Interviewer: The target is a Streptomyces deazaflavin-dependent oxidoreductase of the nitroreductase family, and its site mixes charged and greasy side chains across helices, strands and loops. How can a nanobody cover the greasy parts without burying charges unpartnered?

The target sequence is: MTGRGTPQGYGSRAEYNIPIINEYRANSAEKGPDERGAGLLLLTTTGARSGLPRTSPLGYSTDAGRLVVVGAKGGTPSHPDWYRNLLANPEVTVEQGSETFHARATEVTGTERNRLYAQHLGLFPDYRDYEQKTDRVFPVVVLERIDG

The starting nanobody is: QVQLVESGGGSVQAGGSLRLSCAASGYTSGRYLMGWFRQAPGKEREGVAALVTSSGTTYYADSVKGRFTVSLDNAKNTVYLQMNSLKPEDTALYYCAAGRLWSGGSGPDILKEYWGQGTQVTVSA

Predicted complex (target, then binder):
Amino acid sequence: MTGRGTPQGYGSRAEYNIPIINEYRANSAEKGPDERGAGLLLLTTTGARSGLPRTSPLGYSTDAGRLVVVGAKGGTPSHPDWYRNLLANPEVTVEQGSETFHARATEVTGTERNRLYAQHLGLFPDYRDYEQKTDRVFPVVVLERIDG
Amino acid sequence: QVQLVESGGGSVQAGGSLRLSCAASGYTSGRYLMGWFRQAPGKEREGVAALVTSSGTTYYADSVKGRFTVSLDNAKNTVYLQMNSLKPEDTALYYCAAGRLWSGGSGPDILKEYWGQGTQVTVSA
Repeated sequence: MTGRGTPQGYGSRAEYNIPIINEYRANSAEKGPDERGAGLLLLTTTGARSGLPRTSPLGYSTDAGRLVVVGAKGGTPSHPDWYRNLLANPEVTVEQGSETFHARATEVTGTERNRLYAQHLGLFPDYRDYEQKTDRVFPVVVLERIDG
Repeated sequence: QVQLVESGGGSVQAGGSLRLSCAASGYTSGRYLMGWFRQAPGKEREGVAALVTSSGTTYYADSVKGRFTVSLDNAKNTVYLQMNSLKPEDTALYYCAAGRLWSGGSGPDILKEYWGQGTQVTVSA
């Protein structure tokens, strides 16, 4: 595989992410949010154990200009590695459309978490299926640009 | 829903060839990443080869480059894996997988994976 970004953990998605990342980067015109404010971004975190950059393609929703990502990992029992990484180092890199920028990741809890999750679920209905697979509460993370 | 059915697995001697097929149904319009993964007993599942349906761009694990070729027949909605110069180390259960890259009006379906049941490839010394 010739892509960029290091796959995270065991699972069906590790080798799968490299082609997704490469396709994302090659097709800039199709990467912006749709008319409902949903899209795909690339999130680069610092590996909590390795210290190396780790890039993950994530679906996002928007709320008041903030990017919202959800740690569903297809309903698997464990949180995704990108979530664990950003808890260790909340300064991350985001590629959205043709832009690359630094952001600060903040986990949202309580009533605000539930509101953002409901909005996200409305745009990504497969998350309802993911909930059926696990008792894990999916973390909700807001990404806010810090370099501009 | 996308459904994937693999075929073409079997036993061969080292140096031989096999061609795996993955017939896909239930496609909606959009771009898909289709590919092959394998898992040997006691080993991690690993990606083998992948193809982006819209562009034809292909990806290969270093261990199979030059020996394996992934291709697509759009008319039959079938992805192939041609495996040449097979080695005992290629022995594994091979899975076809698909992920939808984009759909209109929503983000790419990167968290939704479709998997076949797997087909066994056994390469004897």

Designer: Every structure and binding outcome here comes from computed models of the complex, with nothing measured. Numbering runs sequentially along each chain, without an antibody scheme. Initially, binder Leu33, Val52 and Tyr59 rest on the target helix carrying Pro19 and Glu23, while CDR3 reaches target Leu40 and Asp126.

Interviewer: Should Val52→Ala, Tyr59→Lys and Gly105→His go into affinity maturation together?

Designer: No, they are predicted to undermine binding. The CDR2 changes remove side chains lying against target Glu23 and Pro19, whereas Gly105 in CDR3 has no steady partner. The candidate cannot be placed reliably, and no single change can be blamed.

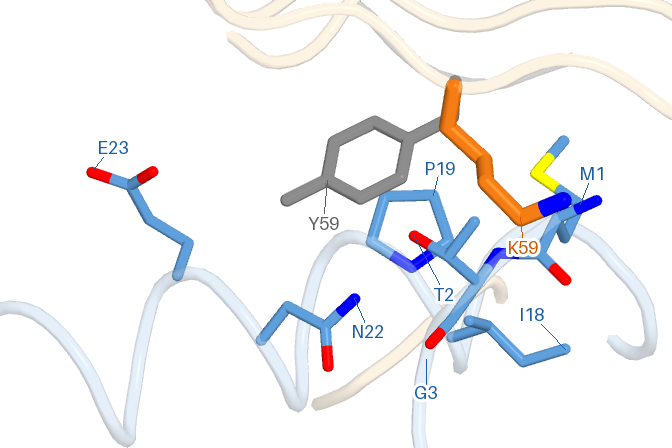
Tyr59→Lys overlaid on the earlier pose, with the old side chain gray, the new one orange, and target residues including Pro19 and Asn22 blue. Here and below, any dashes link polar atoms that lie close in one sampled model; some don't hold up in repeat predictions, and the text doesn't count them.

Interviewer: Would Gly105→Ser alone make it bind any differently?

Designer: Essentially no differently, by prediction. Serine grazes target Glu35, but the pose shifts, and binder Leu101 and Lys112 lose their packing on target Ile20 and Asp126. The starting design remains the current lead.

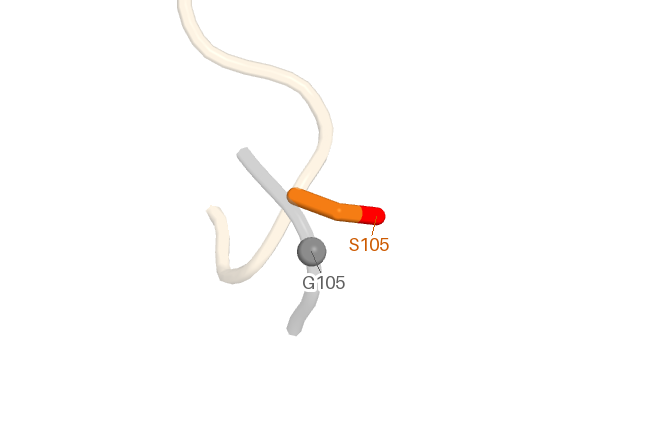
Gly105→Ser, with the old binder overlaid on the new pose.

Interviewer: Would Gly105→Asp bind better or worse?

Designer: Worse, in the model. No dependable pose emerges, so contacts cannot explain it. An added charge or reduced loop flexibility might be responsible.

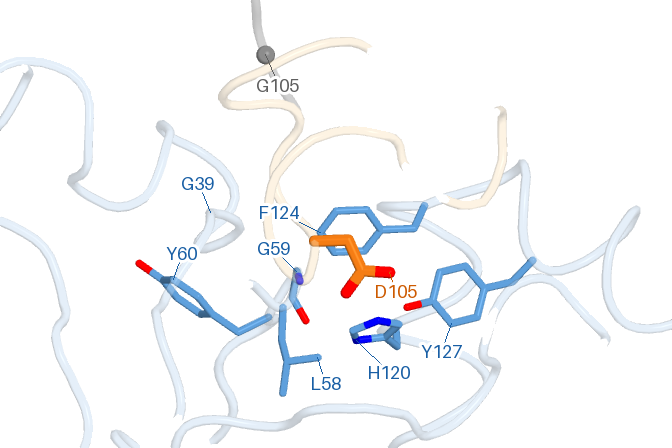
Gly105→Asp overlaid on the earlier pose, near target Leu58, Phe124 and Tyr127.

Interviewer: Does binding rise after Ala50→Thr?

Designer: No, predicted binding stays flat. This CDR2 position goes from having no steady contact to brushing target Pro19 in a shifted pose. Alanine stays.

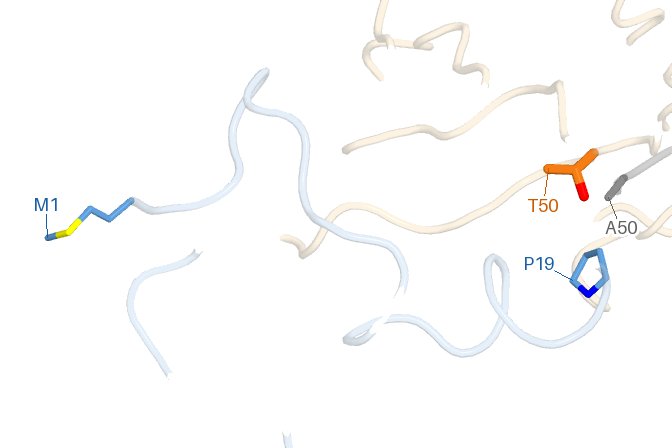
Ala50→Thr beside target Met1 and Pro19.

Interviewer: Is Gly35→Tyr likely to reinforce the interaction?

Designer: Yes, the predicted gain is large. Glycine offers no side chain at this CDR1 position, while tyrosine packs against target Tyr16 and Pro19 and hydrogen-bonds to the Tyr16 backbone. Its ring plausibly fills a gap while its hydroxyl fixes the orientation. As the pose shifts, binder Leu101 leaves target Ile20, but the framework engages further: Phe37 and Arg45 meet target Ser12, and Gly47 makes a backbone hydrogen bond to target Glu15. This becomes the current lead.

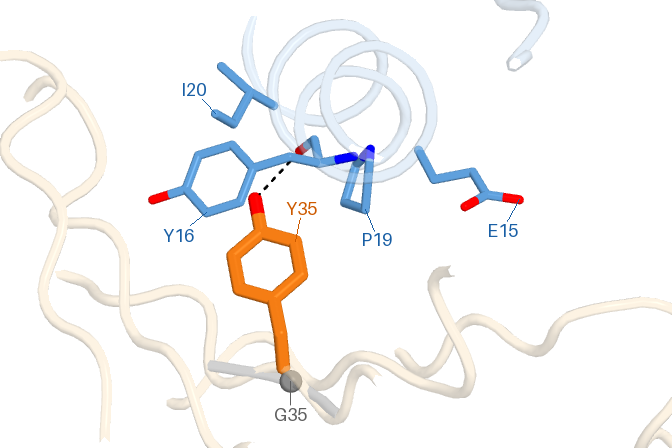
Gly35→Tyr beside target Glu15, Tyr16 and Pro19.

Interviewer: Should Tyr35→Gln, Gly105→Gln and Leu111→Ala go forward?

Designer: No, they appear to undermine modelled binding severely. Gln35 hydrogen-bonds to target Tyr10 in place of the ring's contacts, and the new framework contacts disappear. Ala111 gives up leucine's hold on target Leu40 and Leu58, while Gln105 only skims target Phe124 and Pro125. Lost packing in either region could contribute.

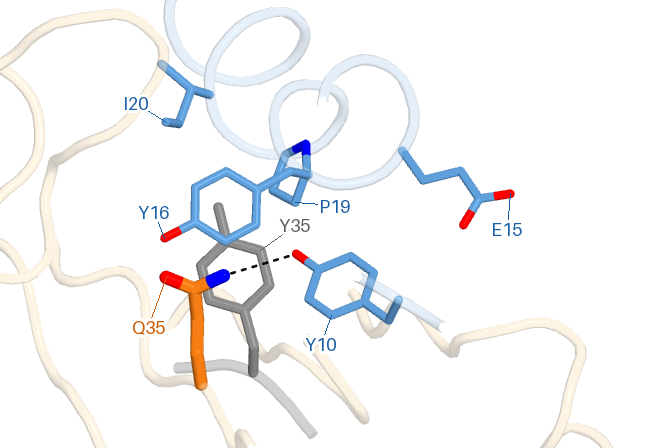
Tyr35→Gln among target Tyr10, Tyr16 and Pro19.

Interviewer: Would Leu33→Ile bind any differently from the current lead?

Designer: Yes, more strongly, according to the prediction. Both side chains sit against target Pro19 and Ile20, so this CDR1 position's own contacts don't explain the gain. Nearby, binder Tyr59 picks up target Ile18 and trades packing on target Asn22 for a hydrogen bond. Isoleucine's earlier branch may subtly improve the fit. It is carried forward.

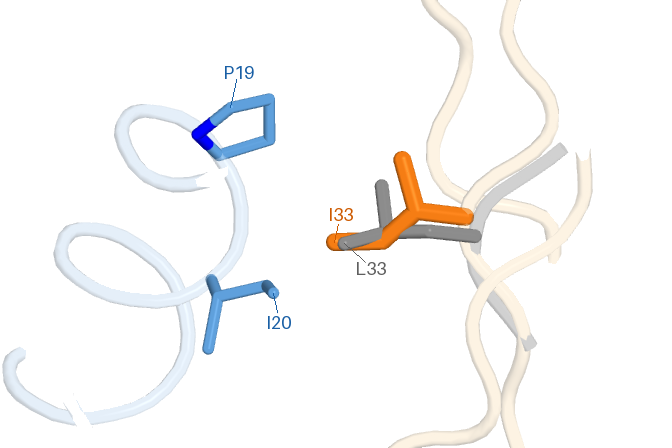
Leu33→Ile against target Pro19 and Ile20.

Interviewer: Would the Ala98→Met candidate bind better or worse?

Designer: Neither; computed binding is about the same. Both residues at this CDR3 position only graze target Tyr16, so the longer chain adds no apparent grip and is left out.

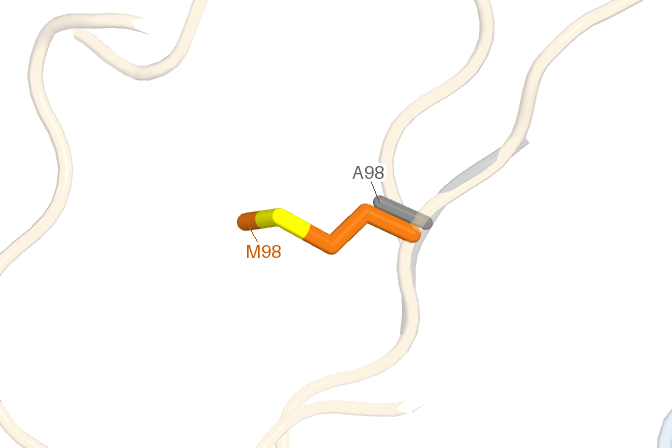
Ala98→Met in the binder, with no target residue near enough to show.

Interviewer: Does binding rise with Gly107→Val, Pro108→Thr and Ile110→Ala?

Designer: Yes, it is predicted to rise. In CDR3, Gly107 and Pro108 make only glancing contact. Val107 now nestles against target Lys31, Ala38, Gly39 and Leu40, and Thr108 hydrogen-bonds to target Arg36. Ala110 keeps target Leu40 but gives up Gly39, and target Ile20 passes from binder Leu111 to Trp102. The loop seems better seated, though the credit belongs to the set. All three join the current lead.

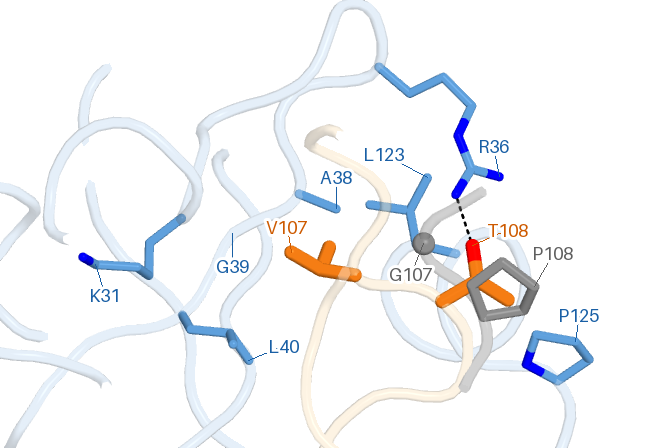
Gly107→Val and Pro108→Thr near target Lys31, Arg36, Ala38 and Leu40.

Interviewer: Are Tyr35→Ser, Trp102→Lys and Val107→Ser likely to reinforce the interaction?

Designer: No, it is expected to weaken greatly. Ser35 has no steady partner. Trp102 spans target Ile20, Glu23, Tyr24, Lys31 and Leu40, whereas lysine reaches just Glu30 and Leu40. Ser107 swaps valine's packing for a slight touch on target Gly59. Each change removes nonpolar surface, but their effects cannot be separated.

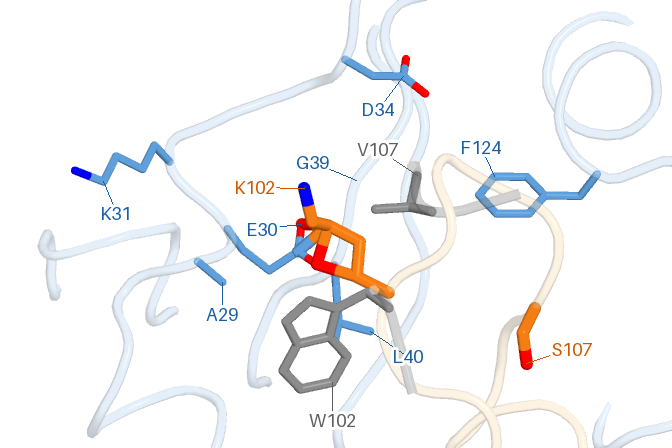
Trp102→Lys and Val107→Ser near target Glu30, Lys31 and Leu40.

Interviewer: Should Leu101→Phe go into affinity maturation?

Designer: No, the model suggests it undermines binding. Leucine in CDR3 touches target Ile20 and Glu23; phenylalanine keeps only Glu23. Its neighbour Trp102 also loses target Ile20, Glu23 and Tyr24, so the ring may crowd the tryptophan aside. A new hydrogen bond from binder Arg31 to target Asn27 apparently cannot compensate.

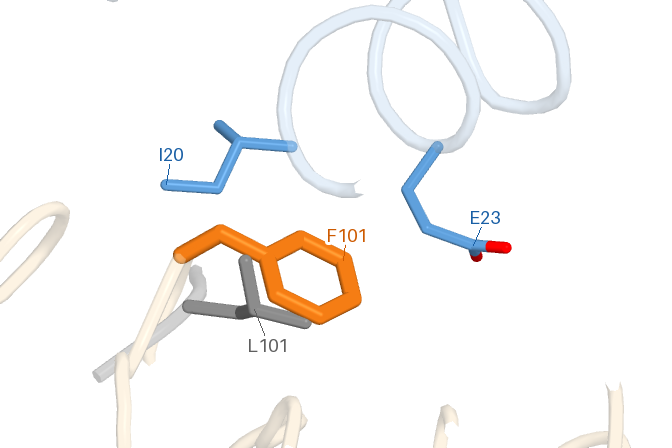
Leu101→Phe beside target Ile20 and Glu23.

Interviewer: Would reverting with Tyr35→Gly make the current lead bind any differently?

Designer: Yes, far more weakly, by prediction. The ring's packing and hydrogen bond are removed, and no reliable pose remains. Since this change comes alone, it suggests the current lead depends heavily on that tyrosine.

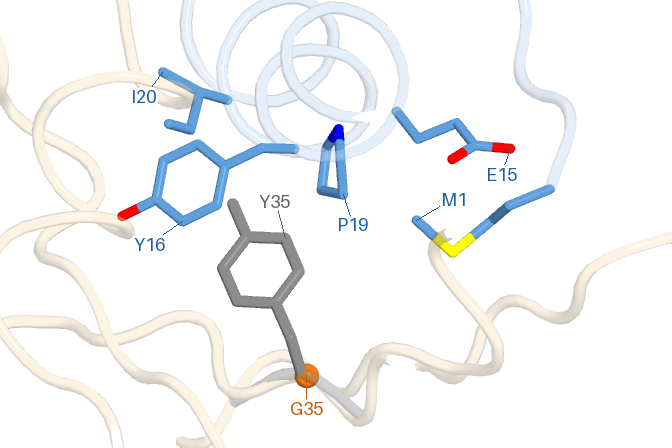
Tyr35→Gly overlaid on the earlier pose, near target Tyr16 and Pro19.

Interviewer: Would Ile33→Phe bind better or worse?

Designer: Far worse, in the model. Phenylalanine retains target Pro19 and Ile20 and adds Glu23, but the pose shifts. Binder Phe37, Trp102 and Leu111 come away from target Ser12, Ile20 and Leu40, respectively. The ring probably needs more room than this spot allows, so a local gain costs contacts across the interface.

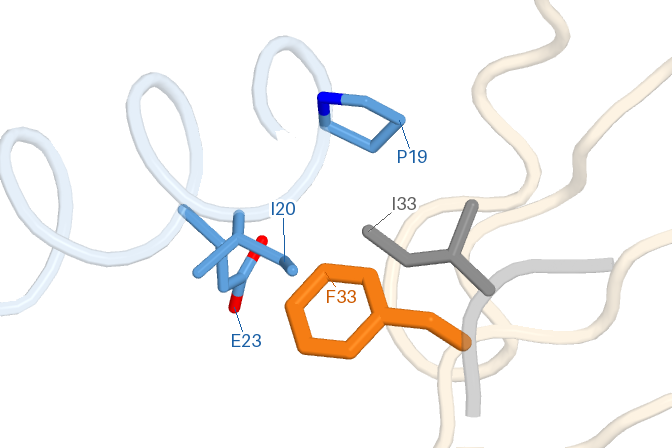
Ile33→Phe against target Pro19, Ile20 and Glu23.

Interviewer: Does binding rise after Tyr35→Met, Tyr59→Phe and Glu113→Tyr?

Designer: No, predicted binding falls sharply, and the placement is uncertain. Besides replacing the Tyr35 ring, this candidate removes Tyr59's hydroxyl, its likely link to target Asn22, and the CDR3 charge that pairs Glu113 with target Arg13. Any of these losses may matter.

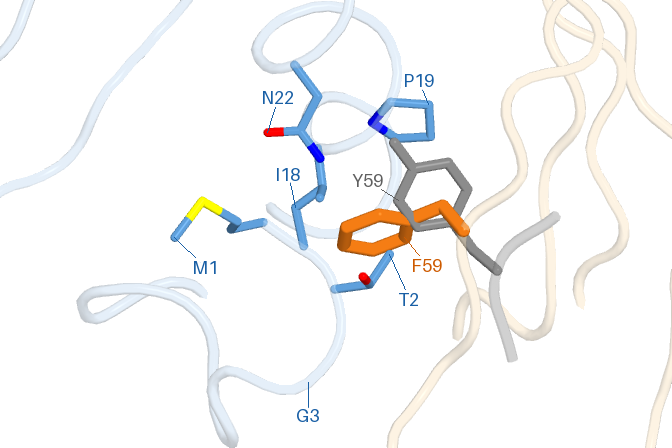
Tyr59→Phe near target Ile18, Pro19 and Asn22.

Interviewer: Are Tyr35→Ser, Tyr59→Ile and Glu113→Asp likely to reinforce the interaction?

Designer: No, it is predicted to be much weaker, again without a trustworthy pose. Both aromatic rings are gone from the target helix, and aspartate, though still negative, may be too short to reach target Arg13. Their individual shares are unknown.

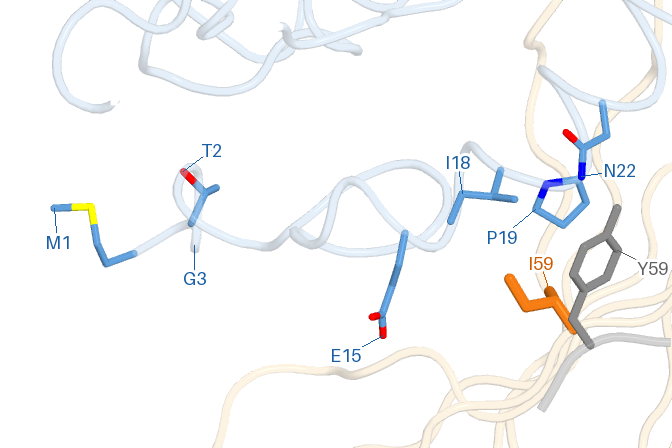
Tyr59→Ile near target Met1, Ile18, Pro19 and Asn22.

Interviewer: Should Tyr35→Met go forward on its own?

Designer: No, it seems to undermine computed binding badly. Methionine still meets target Tyr16 but loses Pro19 and the backbone hydrogen bond. In the shifted pose, binder Phe37 and Trp102 leave target Ser12 and Ile20, and binder Glu46 approaches the like-charged target Glu15. A flexible, greasy chain appears to be no substitute for tyrosine.

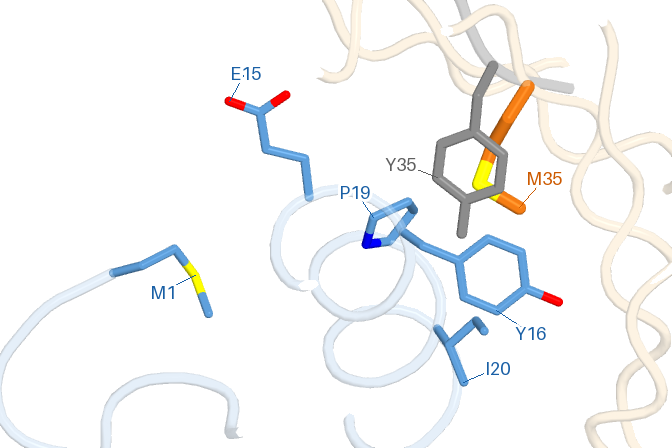
Tyr35→Met beside target Glu15, Tyr16 and Pro19.

Interviewer: Which design comes out best overall?

Designer: The one carrying Leu33→Ile, Gly35→Tyr, Gly107→Val, Pro108→Thr and Ile110→Ala. Its interface is modelled confidently, and it is predicted to bind far better than the start.

Its sequence is: QVQLVESGGGSVQAGGSLRLSCAASGYTSGRYIMYWFRQAPGKEREGVAALVTSSGTTYYADSVKGRFTVSLDNAKNTVYLQMNSLKPEDTALYYCAAGRLWSGGSVTDALKEYWGQGTQVTVSA

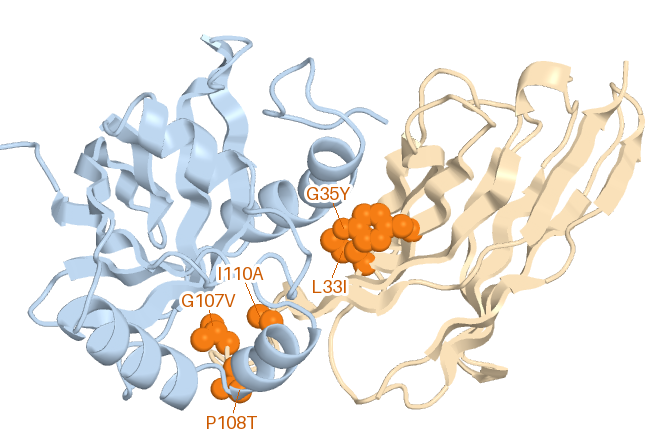
The whole final complex, with the target pale blue, the binder pale orange, and side chains that differ from the start as orange spheres.

Interviewer: So what does this target want from a binder?

Designer: Above all, the predictions favor tyrosine at binder position 35, packed against target Tyr16 and Pro19 and hydrogen-bonded to the backbone. Around target Ile20, they favor branched aliphatic side chains, Ile33 and Leu101, alongside the broad ring of Trp102. In CDR3, nonpolar Val107, hydrogen-bonding Thr108 and small Ala110 are favored as a group around target Arg36 and Leu40.

Binder Tyr59 and Leu111 add packing, while Arg31, Lys112 and Glu113 pair with target Glu23, Asp126 and Arg13, though none is tested alone. The predictions show no benefit from Thr50, Met98 or Ser105. They argue against aspartate at 105, phenylalanine at 33 or 101, and giving up Tyr35.